# Designing a minibinder against CheA, edit by edit

A histidine stands out on the helical face of this target, the chemotaxis protein CheA from Aquisphaera, with a patch of methionines and phenylalanines nearby. The structures and binding outcomes here are all computed, and none has been measured.

Target sequence: MAVSDANSDMFREMFFEEARELLETLDSGLSGDGPPGDSPKRWDPVYRAAHSLKGAAAMVGLAGISQQALAMEKALGQLRTGAAAWGAEISQSLGGQRARLVELIDDEEKRFRAP

Starting binder, 77 residues: SPEEIEALLAEFLELLEDFGKNPEDSKMSPEELLEFLEILFEKAKDNPEAYDQIEAAAKYFFRIAAEVISDEEDRRR

Modelled complex:
């Protein structure tokens, strides 16, 4: 995508705003017993949040963030299809992945906003 | 003029929806849509209400483009 430096900054600003909302969806969905509902499709909104974050990060050239979102998307996809079940090991693993994703996004936002 | 900005924004949104629906066969490429958006921002630079509306449209463009990219990455597998 051919963009000016000003438009690149605008899209990075939009990324960090959107990432905040998507991270909230991930955090809420990974809390306690998982999202509300009684079927694997209860994971759809959480899966879609990771899916959207993957594409948004790729669009603004943040490959590390996109790769971490891809990892989460794959694990959430298994929950979504019923190939995996929510439990202690998966919740701990996804919790760690979310924490890593938050760290990566925070680091990039600090660089973006640095004088 | 404000009427001109509103008409152009409506046209932009229509073309953006077309891109989201058929990214391979859209009337405008994402690069062309971005250029259209730049024109809208320039025209609205002295009109805060119009600028806010164009900014909302730019966020919508971002979300659609992000979904297209994420879907394309899935297909590359």
């Amino acid at each position: 995508m051919a963009v000016s430096d000003a438009n690149s900054d605008m899209f990075r600003e939009m990324f960090f705003e959107e990432a905040r909302e998507l991270l909230e969806t991930l955090d809420s969905g990974l809390s306690g017993d998982g999202p509300p509902g009684d079927s694997p499709k209860r994971w759809d909104p959480v899966y879609r949040a990771a899916h959207s974050l993957k594409g948004a990060a790729a669009m603004v050239g943040l490959a590390g963030i996109s790769q971490q979102a891809l990892a989460m998307e794959k694990a959430l996809g298994q929950l979504r299809t019923g190939a995996a079940a929510w439990g202690a090991e998966i919740s701990q693993s996804l919790g760690g992945q979310r924490a890593r994703l938050v760290e990566l996004i925070d680091d990039e936002e600090k660089r973006f906003r640095a004088p | 003029s404000p009427e001109e900005i509103e008409a152009l924004l409506a046209e932009f949104l229509e073309l953006l929806e077309d891109f989201g629906k058929n990214p391979e066969d859209s009337k405008m490429s994402p690069e062309e849509l971005l250029e259209f958006l730049e024109i809208l921002f320039e025209k609205a630079k002295d009109n805060p209400e119009a600028y806010d509306q164009i900014e909302a449209a730019a966020k919508y463009f971002f979300r659609i483009a992000a979904e297209v990219i994420s879907d394309e990455e899935d297909r590359r597998r």

Each step edits the binder and is compared with the baseline, the best design so far. Edits carry forward only when they improve on it.

## Step 1: Phe41Leu and Phe62Glu

Binder Phe41, in helix 2, rests on target Met10. Phe62, in helix 3, lies against target Phe11, Met14, Phe15, Glu18, Ala56 and Met59. With both replaced, predicted affinity decreases sharply, and no reliable pose emerges. Putting a charge in that largely greasy pocket is probably costly, though Leu41 may contribute.

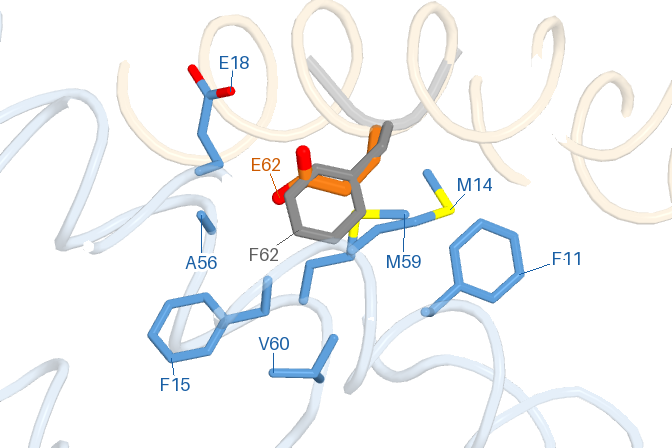
Phe62Glu by target Phe11, Met14, Phe15 and Met59, with the old side chain gray, the new one orange and target residues blue. Each close-up shows one of several predicted models, with close polar atoms joined by dashes; the text follows the consensus of the predictions, so the two can differ.

## Step 2: Lys59Gly

Binder Lys59, in helix 3, leans on target Met14 and forms a salt bridge with Glu17. The predicted effect is neutral. Glycine only grazes Met14, so the lysine's contacts seem dispensable.

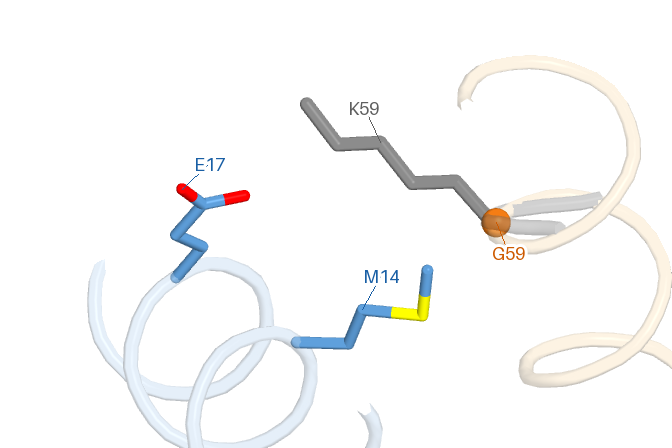
Lys59Gly beside target Met14 and Glu17.

## Step 3: Ala66Val and Asp71Leu

On binder helix 3, Ala66 sits against target Ala56, and Asp71 hydrogen-bonds to target His51. The variant is far less likely to bind, by the model, and cannot be placed confidently. Valine may crowd a tight spot, and leucine cannot make the hydrogen bond. Either could be responsible.

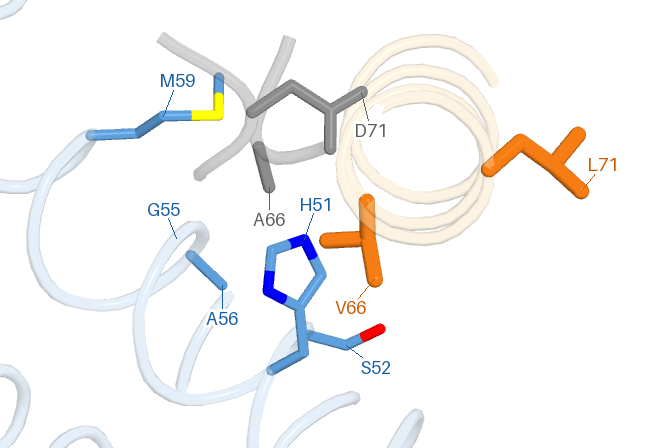
Ala66Val and Asp71Leu near target His51, Gly55 and Ala56.

## Step 4: Glu73Ile

Binder Glu73, late in helix 3, only brushes target Lys54, Ala58 and Ser66. Predicted affinity increases, and Ile73 joins the baseline. It settles against target Lys54, whose long hydrocarbon stem plausibly suits a nonpolar neighbor.

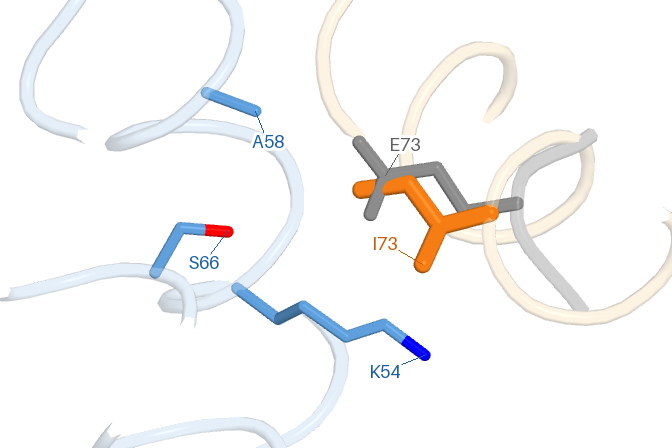
Glu73Ile with target Lys54, Ala58 and Ser66.

## Step 5: Arg63Ile

Binder Arg63, in helix 3, lies along target Glu18 and forms a salt bridge with it. Predicted affinity is essentially unchanged. Isoleucine finds no lasting contact, and binder Glu38 loses its hydrogen bond to target Asn7. The salt bridge apparently adds little, as is common for exposed ion pairs.

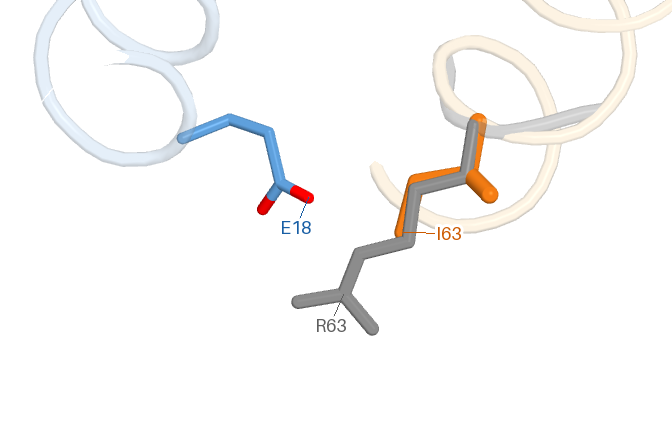
Arg63Ile next to target Glu18.

## Step 6: Ala58Ile and Arg63His

Binder Ala58, in helix 3, skims target Met10, Phe11 and Met14, while Arg63 pairs with target Glu18. The predicted effect is negative. Ile58 presses on Met14, and His63 touches and hydrogen-bonds to Glu18, so the contacts do not explain the loss. Since position 63 tolerated isoleucine, bulk at 58 is a suspect, though untested alone.

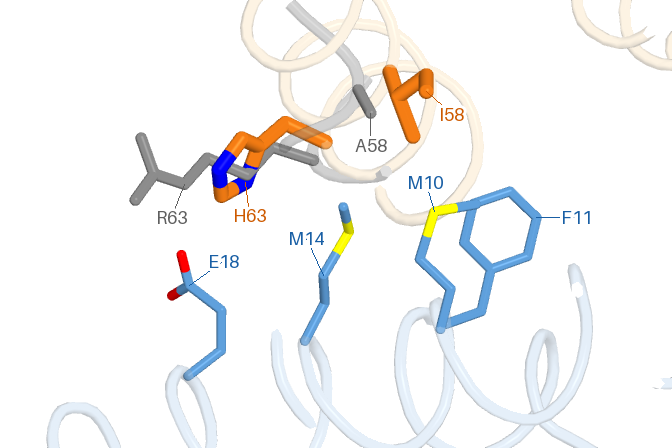
Ala58Ile and Arg63His facing target Met10, Phe11, Met14 and Glu18.

## Step 7: Leu34Tyr and Phe61Trp

Binder Leu34, in helix 2, lightly touches target Asn7 and Phe11, and Phe61, in helix 3, rests on Phe11. By the model, the variant is less likely to bind. Yet Tyr34 contacts target Val3, Ser4, Asn7 and Phe11, hydrogen-bonding to Ser4 and Asn7, while Trp61 reaches Met1, Phe11 and Met59. More contact need not mean a better fit, and the cause here is unclear.

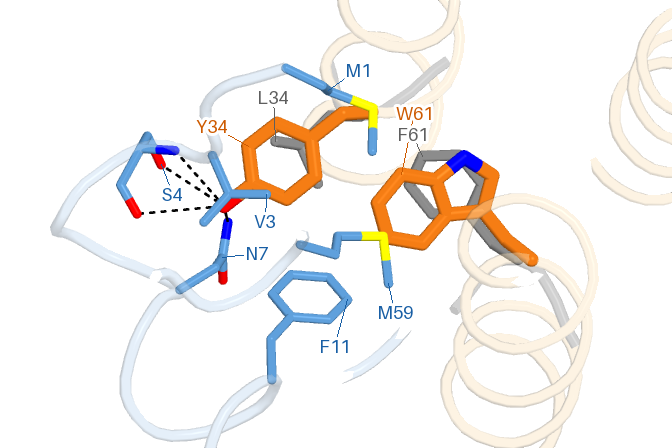
Leu34Tyr and Phe61Trp around target Ser4, Asn7, Phe11 and Met59.

## Step 8: Ala58Leu and Ser70Glu

Binder Ala58 sits at the edge of target Met10, Phe11 and Met14. Ser70, in helix 3, nestles against target His51, hydrogen-bonding to its backbone and side chain and to Lys54. Predicted affinity decreases steeply, leaving no dependable pose. Glutamate is probably too long for the serine's niche, although Leu58 may also interfere.

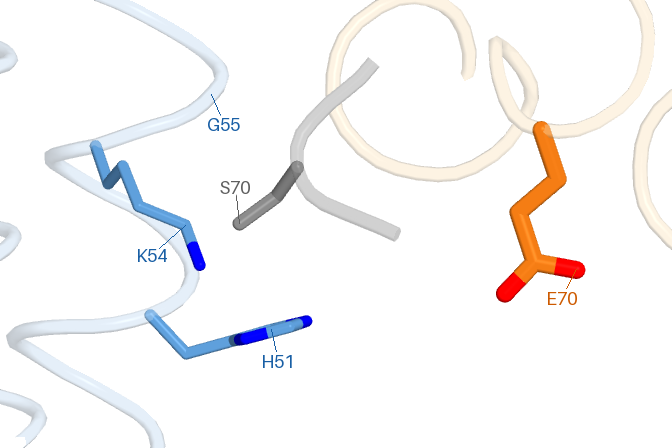
Ser70Glu near target His51, Lys54 and Gly55, with the variant laid onto the earlier design's pose.

## Step 9: Glu38Val and Ser70Gln

Binder Glu38, in helix 2, hydrogen-bonds to target Asn7, and Ser70 to target His51 and Lys54. The predicted effect is strongly negative, again with no trustworthy pose. Glutamine is uncharged but as long as glutamate, which suggests a size limit at 70, though neither was tried alone.

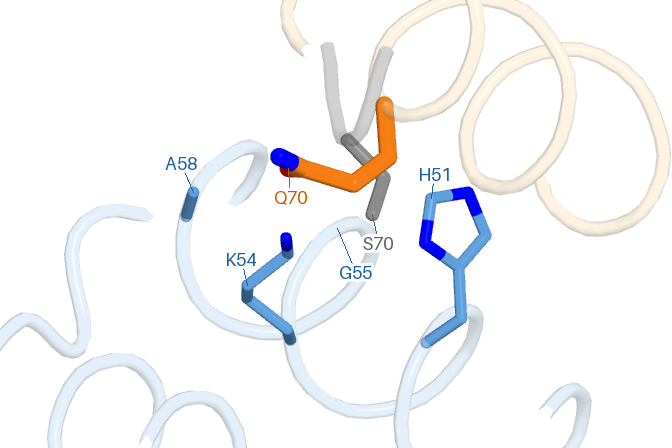
Ser70Gln by target His51, Lys54, Gly55 and Ala58.

## Step 10: Phe62Val

Binder Phe62 fills the pocket between target Phe11, Met14, Phe15, Ala56 and Met59, with Glu18 at the rim. Predicted affinity decreases. Valine reaches only Met14 and Glu18, and neighboring contacts shift. It is hydrophobic but presumably too short to replace the ring.

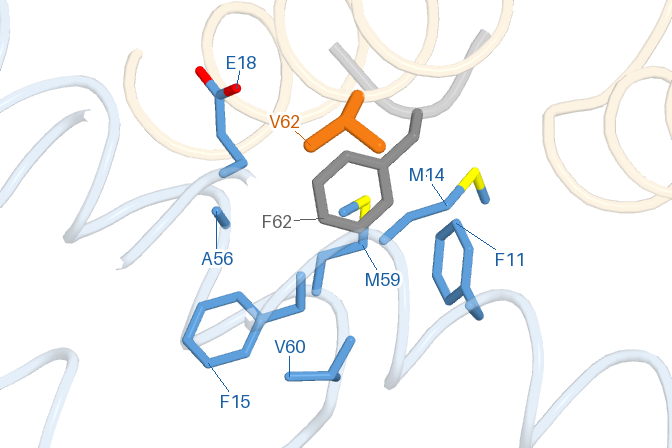
Phe62Val amid target Phe11, Met14, Phe15, Glu18 and Met59.

## Step 11: Glu38Leu

Binder Glu38 offers a hydrogen bond to target Asn7. The variant is about as likely to bind as the baseline, by the model. Leucine rests against Asn7 instead, so the bond looks optional, which shifts suspicion in step 9 toward Gln70.

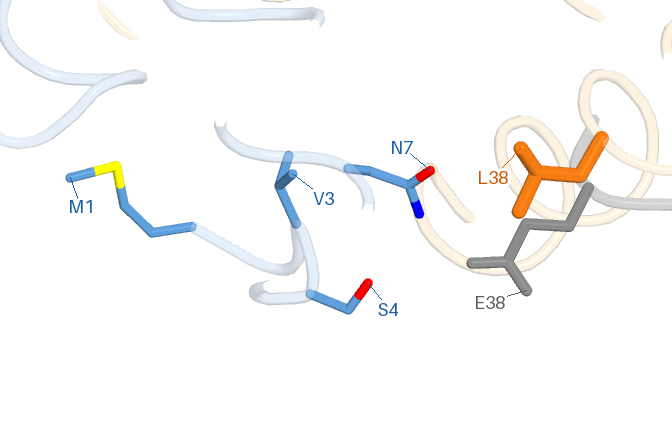
Glu38Leu near target Val3, Ser4 and Asn7.

## Step 12: Arg63Asp and Arg77Asn

Binder Arg63 pairs with target Glu18, while Arg77, at the binder's tail, sits near the like-charged target Lys74. The predicted effect is positive, and both edits enter the baseline.

Asn77 just brushes target Leu70 and Lys74. Asp63 puts a negative charge near target Glu18, but binder Lys59 now bridges to that glutamate. Binder Ile73 also gains target Leu70, while Glu67 loses its hydrogen bond to target Ser52. Relieved repulsion at the tail may outweigh the new repulsion, but the edits cannot be separated.

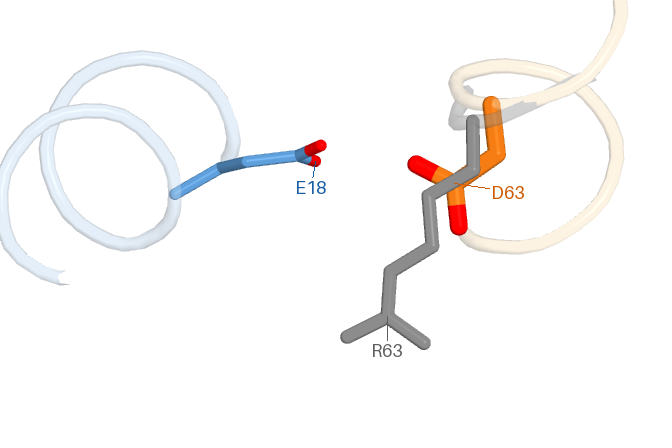
Arg63Asp beside target Glu18.

## Step 13: Lys59Asn and Phe62Ile

Binder Lys59 touches target Met14 and pairs with Glu18, and Phe62 occupies its hydrophobic pocket. The model makes this variant much less likely to bind. Asn59 has no steady partner, and Ile62 keeps target Met14, Phe15 and Met59 but loses Phe11 and Ala56. Given the earlier tolerance for Gly59, the missing ring is the likelier cause.

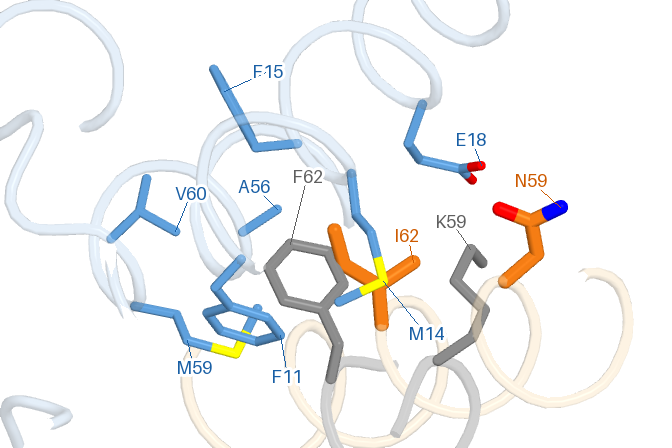
Phe62Ile and Lys59Asn near target Met14, Phe15, Glu18 and Met59.

## Step 14: Asp18Glu, Pro30Arg and Ala66Ser

Binder Asp18 (helix 1) and Pro30 (helix 2) make no stable target contact, while Ala66 sits on target Ala56. Predicted affinity increases, so all three edits carry forward. Binder Glu18 still has no partner, Arg30 grazes target Met59, Ser66 stays on Ala56, and Asn77 settles onto target Leu70. These modest changes do not reveal which edit helps, but serine is evidently small enough for position 66.

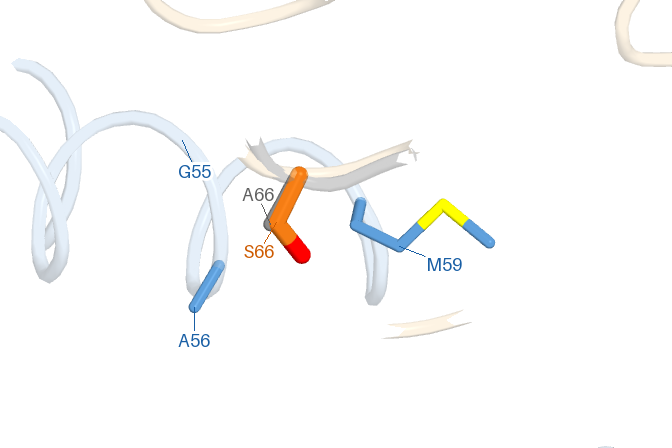
Ala66Ser against target Gly55, Ala56 and Met59.

## Step 15: Ser29Leu, Glu38Gln and Phe62Ile

Binder Ser29, in a loop, has no steady contact, Glu38 now skims target Val3, Ser4 and Asn7, and Phe62 holds the pocket. The predicted effect is heavily negative. Leu29 stays unengaged and Gln38 meets target Phe11, but Ile62 retains only Met14 and Met59, and binder Phe61 loses Phe11. An underfilled pocket is a plausible cause.

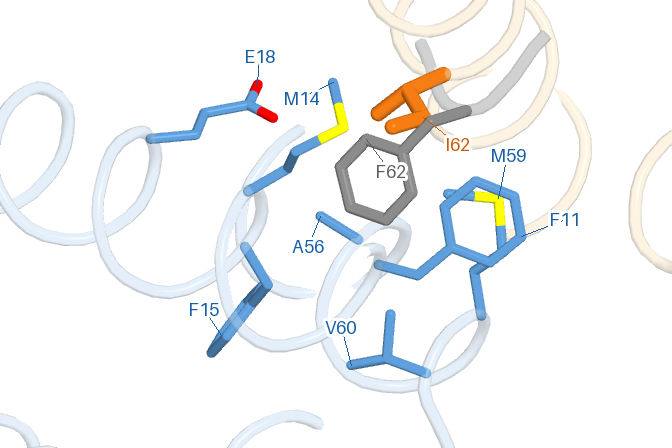
Phe62Ile with target Phe11, Met14, Phe15 and Met59.

## Step 16: Leu33Met and Phe62Ile

Binder Leu33, in helix 2, lacks a lasting target contact, whereas Phe62 spans the pocket. Predicted affinity decreases greatly. Met33 also finds no partner, and Ile62 touches target Phe11, Met14 and Met59 but misses Phe15 and Ala56, again implicating position 62.

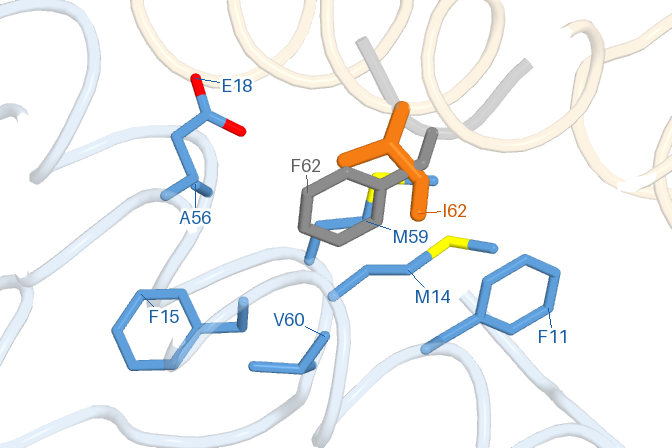
Phe62Ile near target Phe11, Phe15, Ala56 and Met59.

## Step 17: Asn47Asp and Glu55Leu

Binder Asn47, in a loop, has no stable contact, and Glu55, in helix 3, grazes target Met14. Predicted affinity holds level. Asp47 remains unengaged and Leu55 only brushes target Met10 and Met14, probably too lightly to matter.

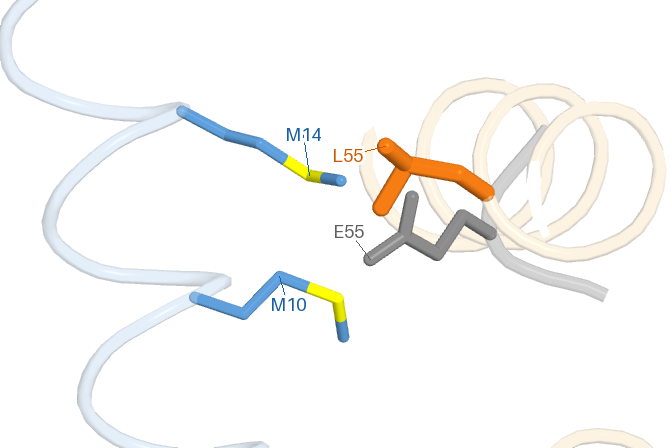
Glu55Leu beside target Met10 and Met14.

## Step 18: Gly20Ile, Glu38Gln and Phe62Ile

Binder Gly20, in helix 1, has no steady partner, Glu38 skims the target's N-terminal end, and Phe62 sits in the pocket. Binding becomes far less likely, by the model. Ile20 makes no lasting contact, Gln38 rests on target Asn7, and Ile62 holds just Met14 and Met59. The lost ring is once more the suspect.

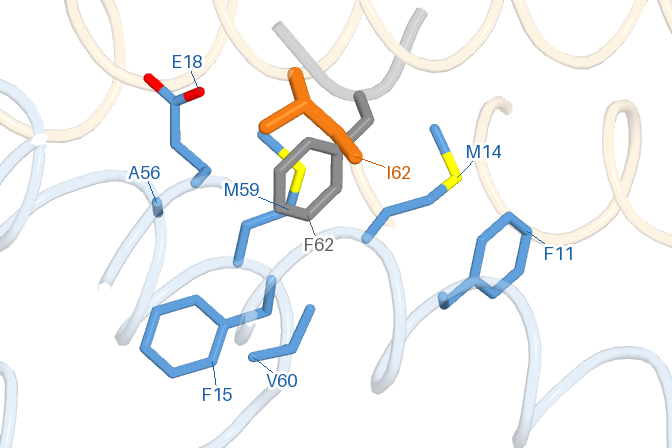
Phe62Ile among target Met14, Phe15, Ala56 and Met59.

## Step 19: Phe62Ile

Binder Phe62 contacts target Phe11, Met14, Phe15, Ala56 and Met59. The predicted effect of this single edit is strongly negative. Isoleucine loses Phe15 and Ala56, and binder Asn77 comes off target Leu70. The edit alone is enough to produce a drop like those in steps 13, 15, 16 and 18, probably because a branched chain cannot span the pocket as a flat ring does.

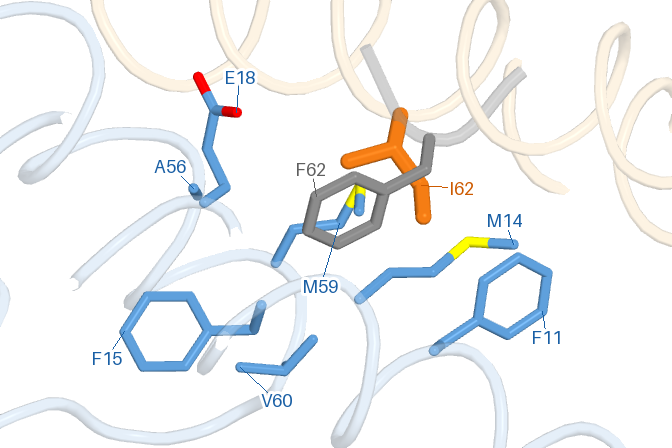
Phe62Ile facing target Phe11, Met14, Phe15, Ala56 and Met59.

## The final design

The best design is the baseline from step 14, carrying Asp18Glu, Pro30Arg, Arg63Asp, Ala66Ser, Glu73Ile and Arg77Asn. By the model, it is far more likely to bind than the starting design, and its interface is confidently predicted.

Final sequence: SPEEIEALLAEFLELLEEFGKNPEDSKMSREELLEFLEILFEKAKDNPEAYDQIEAAAKYFFDIASEVISDEIDRRN

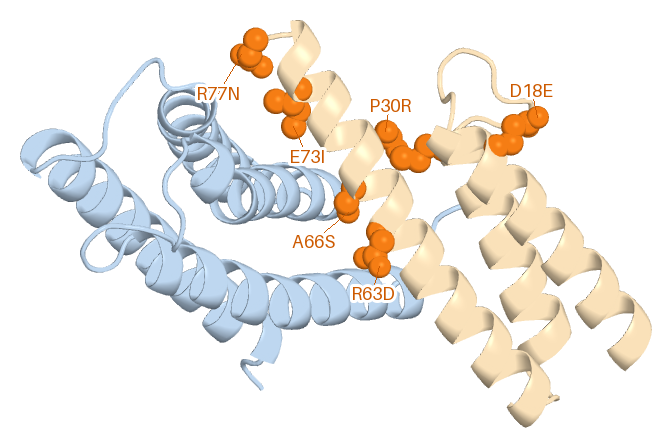
The final complex, with the target pale blue, the binder pale orange and side chains that differ from the start as orange spheres.

## What this target wants

The predictions favor a binder whose helix 3 links two patches. In the hydrophobic one, they favor phenylalanine at binder position 62, against target Phe11, Met14, Phe15, Ala56 and Met59. Binder Leu34, Phe41, Phe61, Ala65 and Ile69 supply the surrounding nonpolar contacts.

In the polar patch, they favor a small serine at binder position 70, hydrogen-bonded to target His51 and Lys54 and flanked by binder Glu67, Asp71 and Asp74. A nonpolar Ile73 covers target Lys54 and Leu70. Small residues at binder positions 58 and 66 and a neutral one at 77 also look preferable, though that evidence comes from combined edits.

Binder positions 38, 59 and 63 appear more forgiving. The predictions argue against replacing the ring at 62 with an aliphatic or charged side chain, lengthening residue 70, or enlarging 34 and 61 together just to add contacts.